# Side-chain swaps in a minibinder against phosphoglycolate phosphatase

The target is phosphoglycolate phosphatase from unclassified Desulfobacterales.

Target sequence: MKDIKVVVFDCDGVLFNTDRANRAYYNAVLRRLGKPEITAEQFAFVHMHAVAVSMRYLFPDDLEHQAAERFRREMDYRPFVQEMEMEPGLIPLLSRLRPRYKTAIATNRTDTMDTVIKAHGLTDYFDLVICARDVVNPKPHPEPLQKILTYFHTDPRQTVYVGDSDVDARTAEGAGVFFVAYKNAALSADYHLNRMEDLEAILNGTPMHAD

Starting minibinder: QPPRFESEEERRAYEVSRLLRELLAEFRREEGPGADAVIERAASSDPGDEGGLSDEEIRRYVDVARDFFRRRR

Structure prediction before any mutation:
Amino acid sequence: MKDIKVVVFDCDGVLFNTDRANRAYYNAVLRRLGKPEITAEQFAFVHMHAVAVSMRYLFPDDLEHQAAERFRREMDYRPFVQEMEMEPGLIPLLSRLRPRYKTAIATNRTDTMDTVIKAHGLTDYFDLVICARDVVNPKPHPEPLQKILTYFHTDPRQTVYVGDSDVDARTAEGAGVFFVAYKNAALSADYHLNRMEDLEAILNGTPMHAD
Amino acid sequence: QPPRFESEEERRAYEVSRLLRELLAEFRREEGPGADAVIERAASSDPGDEGGLSDEEIRRYVDVARDFFRRRR
């Protein structure tokens, strides 16, 4: 991989570990309905699914589900944003990348991304942020990455997408960009990354523990 | 080799995570054409993502998922 100009990141599972935030979020709803704290099994399911699916899973009874959704709609999301944990080494990496590379985010978040960026001091570290509301077709459709390519006037083969899910891998494939799988050995990817600080060596074409 | 677990709950959580691809394959078999659109919206790690699914689509997916994991204990 050489002559890379643009590096695109997914948000959840890549820029941030969201385990604590999601656990706190669902526990707030469970507690409001008088339910026990989320079990590890329940958390494994909800952490992999859209919130509407997760809520039905946790509250299969219609009356309880309706009450839980009413409460969820009323909750202030800001405390849960504060529980998101930035991946180690992210800001030093972005500082090193930016003198040379353009940086962007491609996320299926809709309304909360600006809040996340501000809360975690990331405002100056990304040249472009594409959320689900910025496209007609969100991930796994290639449109979010195609919009980024157009914005920077960049060739797909000069672009890397870092993601952690099948959705991300399919998005990169559809857009023709290089895909780096973060902390997910099960994905098909051009490179695998387990520590954010190692990304720069991959971008420079230096072999690492790539599979 | 599977990871070591300190509890049955931890072991079960690992199995749920590992079986996601099989769940999606099961859902495709049960639903046929159109399942991929539901799958792509349902299986997301984005906490702000409502998915854009109807109540009926959500119930059906969750019913399949709960039955799938129950059968694989």

All structures and changes in binding described here were predicted, not measured.

## Pro47Tyr

Swapping the binder's loop residue Pro47 for tyrosine had a strongly negative predicted effect. Proline had rested against the target's Asp12 and Arg109, but the variant could not be placed reliably, so its contacts are unknown. The loop may need proline's rigidity or lack room for tyrosine.

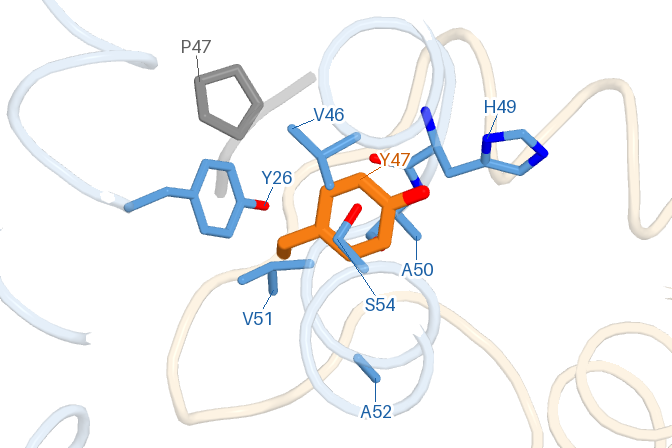
Pro47Tyr laid onto the earlier pose near target His49, Ala50 and Val51, with the old side chain gray, the new one orange and target residues blue. Only one of the repeated predictions is pictured each time, with dashes for its possible hydrogen bonds; the text counts only contacts that most of the models share.

## Val62Asn

With Val62Asn in the binder's third helix, computed binding went down sharply. Valine had packed against target Arg56 and Tyr57. Asparagine hydrogen-bonded to target Arg56 and His65 but left Tyr57, and the binder shifted, breaking its Ser44 backbone bonds to target Met48 and His49. New polar contacts apparently could not replace the nonpolar fit.

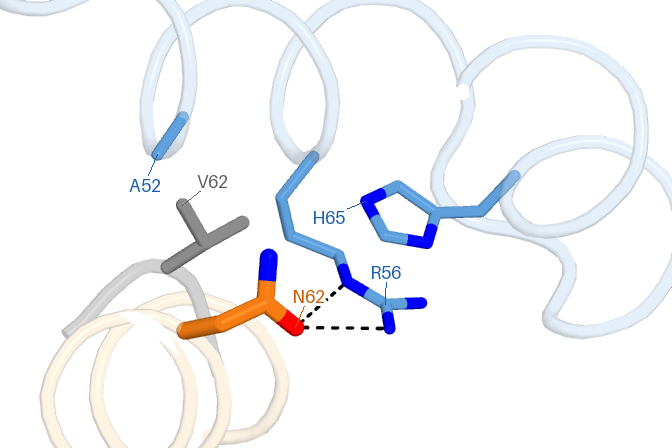
Val62Asn with target Ala52, Arg56 and His65, the old binder laid onto the new pose.

## Arg21Glu

Arg21Glu, in the first helix, was predicted to be tolerated. Arginine had only grazed target Asp166 and Ala186, so there was probably little to lose, although glutamate put a like charge near Asp166.

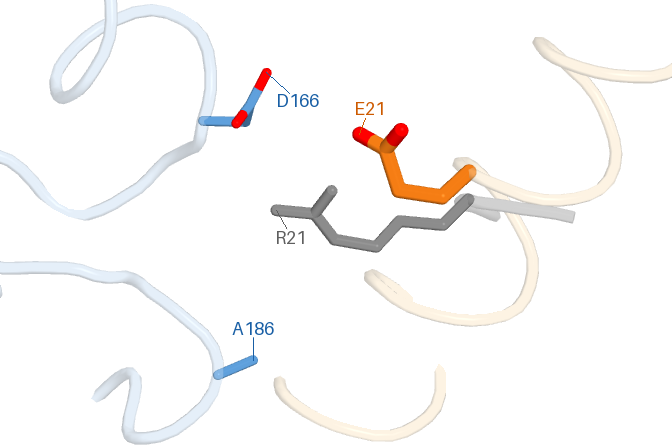
Arg21Glu with target Asp166 and Ala186.

## Arg59Lys

Computed binding held steady with Arg59Lys in the third helix. Like arginine, lysine lay against the target's similarly charged Arg56 and formed a salt bridge with its Asp62. Either long, positive side chain seemed to serve.

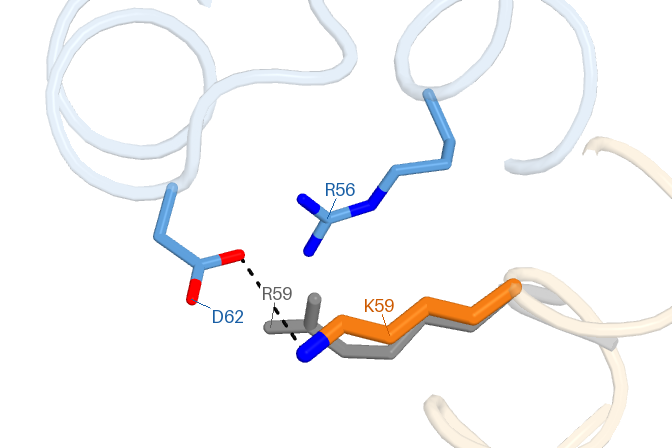
Arg59Lys with target Arg56 and Asp62.

## Glu10Ala

Glu10Ala, in the first helix, was predicted to be advantageous. Glutamate had no stable partner, and alanine merely brushed target Lys183, so local contacts do not explain the gain. Elsewhere, binder Arg41 gained a hydrogen bond to the backbone of target Lys139, and binder Asp49 packed against and hydrogen-bonded to target Asn108. This variant became the best design so far.

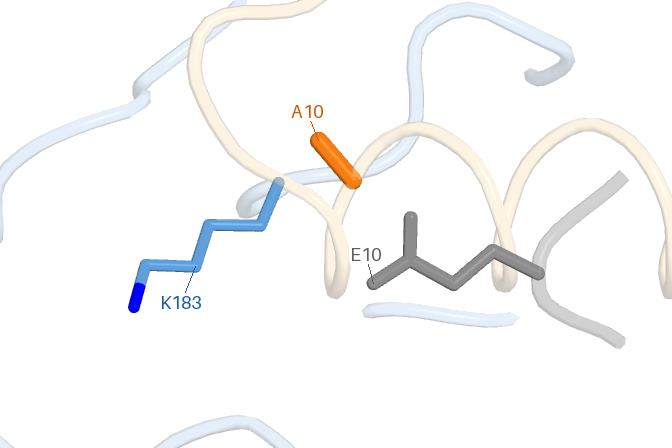
Glu10Ala with target Lys183, the old binder laid onto the new pose.

## Ile58Val

The predicted effect of Ile58Val, in the third helix, was neutral. Though a carbon smaller, valine still reached target Ala52, Val53 and Arg56, which probably preserved the useful packing despite some losses elsewhere. Ile58 stayed.

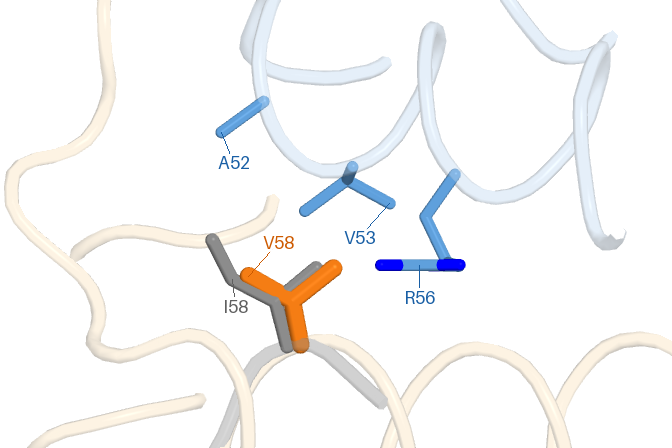
Ile58Val with target Ala52, Val53 and Arg56.

## Asp46Asn

Computed binding went down with the loop swap Asp46Asn. Despite lying near the target's acidic Asp10 and Asp12, aspartate had formed a salt bridge with Lys139 and a hydrogen bond to the Asn108 backbone. Asparagine made neither and hardly met the target. The lost attraction seemingly outweighed any relief from repulsion.

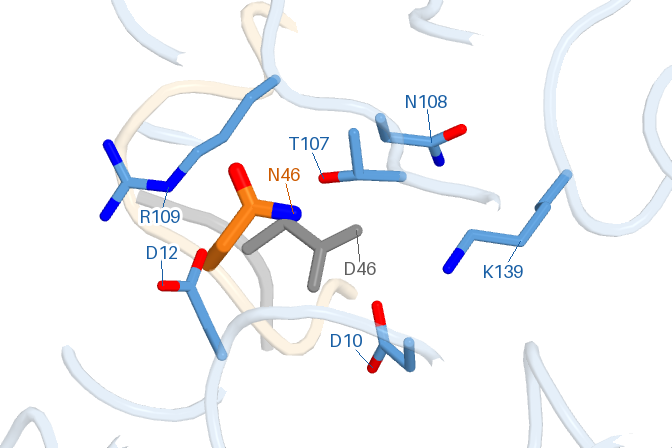
Asp46Asn with target Asp10, Asp12, Asn108, Arg109 and Lys139.

## Ser17Thr

Ser17Thr, in the first helix, had a positive predicted effect. Threonine kept serine's hydrogen bond to target Asn184 and also packed against target Ala186, which binder Arg21 stopped packing against. The extra methyl group plausibly improved the fit without sacrificing the hydroxyl. The best design so far now carried Ala10 and Thr17.

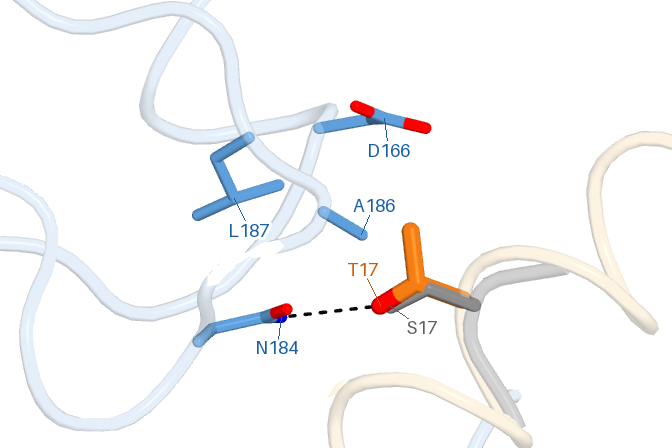
Ser17Thr with target Asp166, Asn184, Ala186 and Leu187.

## Asp46Asn alongside Thr17

Made on the updated design, Asp46Asn was again predicted to be damaging. Asparagine leaned on target Arg109 but lacked aspartate's bonds to Lys139 and Asn108. As before, binder Pro47 came away from target Asp12, suggesting that the aspartate helped seat this loop.

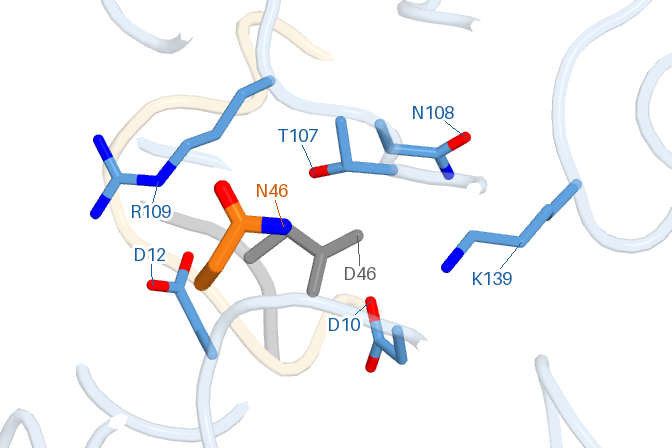
Asp46Asn with target Asp10, Asp12, Asn108, Arg109 and Lys139.

## Gly48Asp

Gly48Asp, in the same loop, left computed binding about where it was. Aspartate retained glycine's backbone hydrogen bond to target Thr110, packed on Arg109 and added hydrogen bonds along Thr110, Asp111 and Thr112. The cost of stripping water from a charged group may have offset these gains. Gly48 stayed.

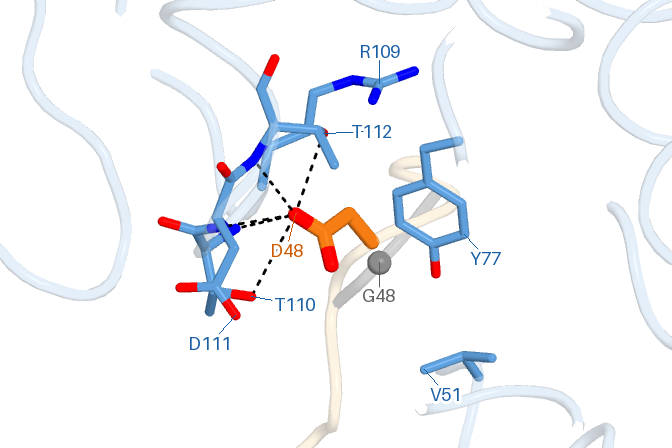
Gly48Asp with target Arg109, Thr110, Asp111 and Thr112.

## Leu20Gln

The predicted effect was negative for Leu20Gln in the first helix. Leucine had packed against target Met48; glutamine did too, and also hydrogen-bonded to its backbone. Methionine's greasy side chain likely favors a nonpolar neighbor over the added bond.

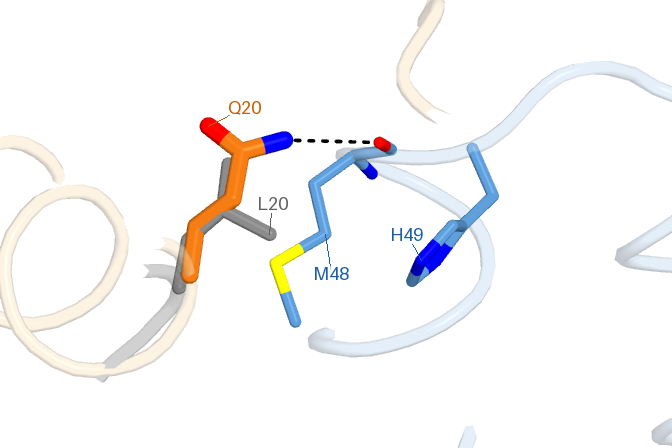
Leu20Gln with target Met48 and His49.

## Ile58Ala

Ile58Ala made computed binding go down. Isoleucine had covered target Ala52, Val53 and Arg56, whereas alanine reached only Val53. Since valine had kept this coverage and was tolerated, the position appeared to need enough bulk to span the patch.

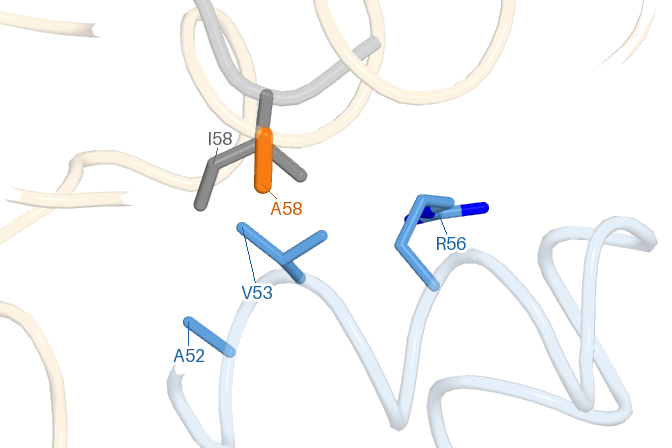
Ile58Ala with target Ala52, Val53 and Arg56.

## Glu50Thr

The loop swap Glu50Thr was predicted to be severely damaging. Glutamate had packed on target Val51 and formed a salt bridge with Arg72. Short, uncharged threonine lay against target Ala52 instead, and binder Gly48 lost its backbone bond to target Thr110. The salt bridge probably anchored this end of the loop.

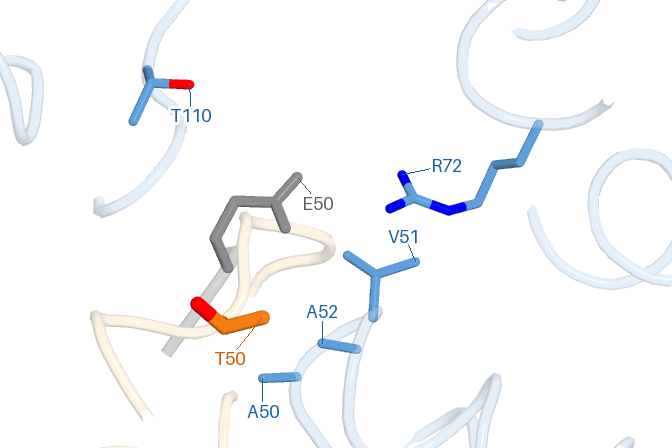
Glu50Thr with target Val51, Ala52, Arg72 and Thr110.

## Ser44Asp

Computed binding went down steeply with Ser44Asp in the loop. Serine's backbone had paired with those of target Met48 and His49. Aspartate's paired with target Ala50 instead, and the residue also hydrogen-bonded to Asn108. Binder Asp49 lost its backbone bond to target Val51, and binder Pro47 left target Asp12, so the swap may have pulled the loop out of alignment.

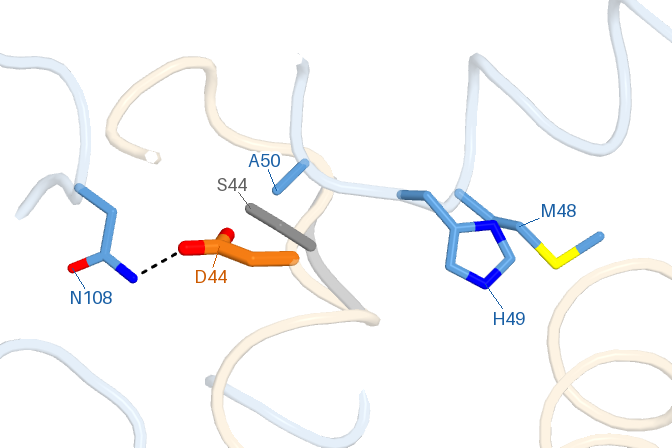
Ser44Asp with target Met48, His49, Ala50 and Asn108.

## Ser44Arg

Ser44Arg was predicted to be tolerated. Arginine kept the backbone bond to target Met48 and traded the one to His49 for Ala50. Size alone therefore seemed an unlikely reason for aspartate's effect; its charge, or the loss of the Met48 pairing, fitted better. Ser44 stayed.

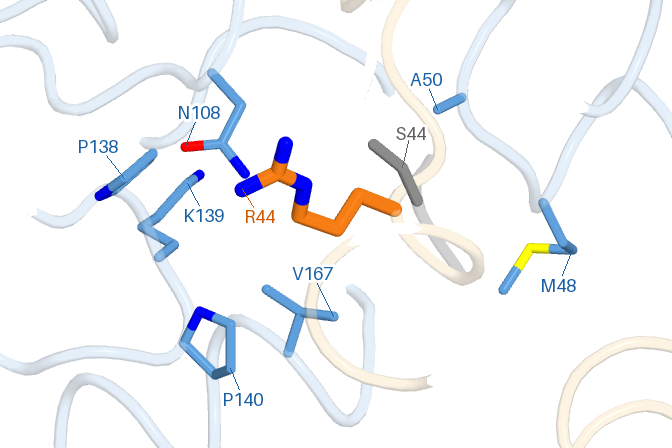
Ser44Arg with target Met48, Ala50, Asn108 and Lys139.

## Glu6Asn

Glu6Asn, in the binder's opening loop, had no clear predicted effect. Glutamate had rested on target Asn194, which the shorter asparagine only skimmed. That contact apparently contributed little.

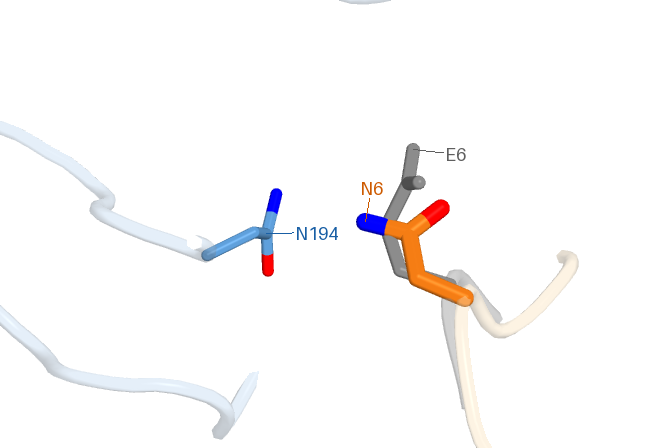
Glu6Asn with target Asn194.

## Leu53Val

With Leu53Val, in the loop before the third helix, computed binding went down. Leucine had just brushed the target's Val53, and the new valine had no lasting target contact. So small a difference hardly explains the result; leucine may have supported the binder's own fold.

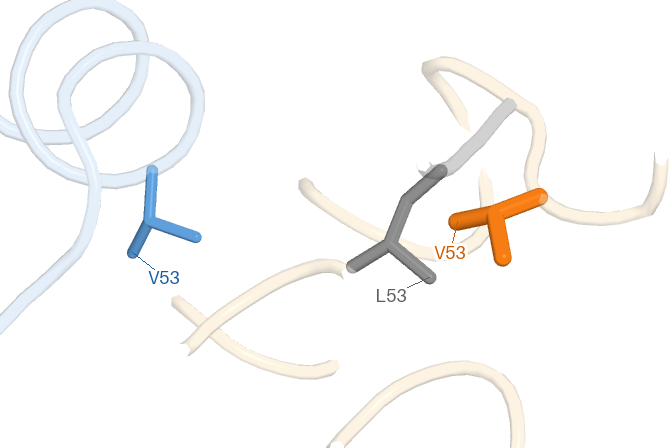
Binder swap Leu53Val with the target's Val53.

## The final design

The best design overall carried Glu10Ala and Ser17Thr. It was predicted to bind better than the starting minibinder, with a confidently modelled interface.

Final sequence: QPPRFESEEARRAYEVTRLLRELLAEFRREEGPGADAVIERAASSDPGDEGGLSDEEIRRYVDVARDFFRRRR

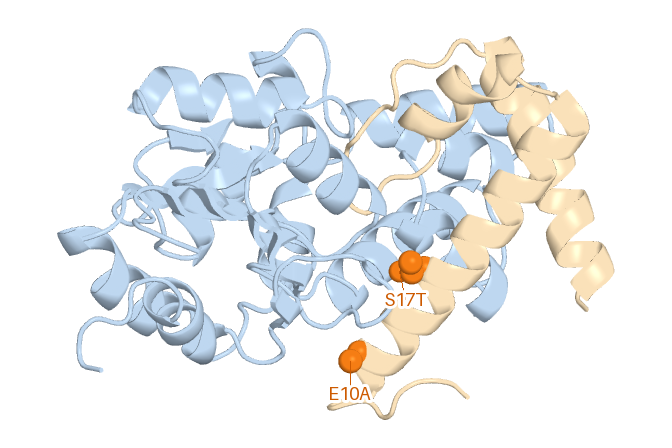
The final complex, with the target pale blue, the binder pale orange and the side chains that differ from the start as orange spheres.

## What this target wants from a binder

The predictions favor keeping the binder's central loop closely fitted: proline at 47, aspartate at 46 for target Lys139 and Asn108, and glutamate at 50 for target Arg72. At binder position 44, serine or arginine preserved the backbone pairing with target Met48.

On the binder's helices, they favor nonpolar packing: Leu20 against target Met48, isoleucine or valine at 58 over target Ala52, Val53 and Arg56, and Val62 against target Arg56 and Tyr57. Threonine suits position 17, meeting target Asn184 and Ala186. Ala10 and Leu53 are also favored, though their direct contacts do not show why. Binder positions 6, 21, 48 and 59 accepted the swaps tried.

The predictions argue against tyrosine at 47, aspartate at 44, removing the charge at 46 or 50, shrinking 58 to alanine or 53 to valine, and placing polar amides at 20 or 62. Against this target, extra hydrogen bonds alone did not raise computed binding.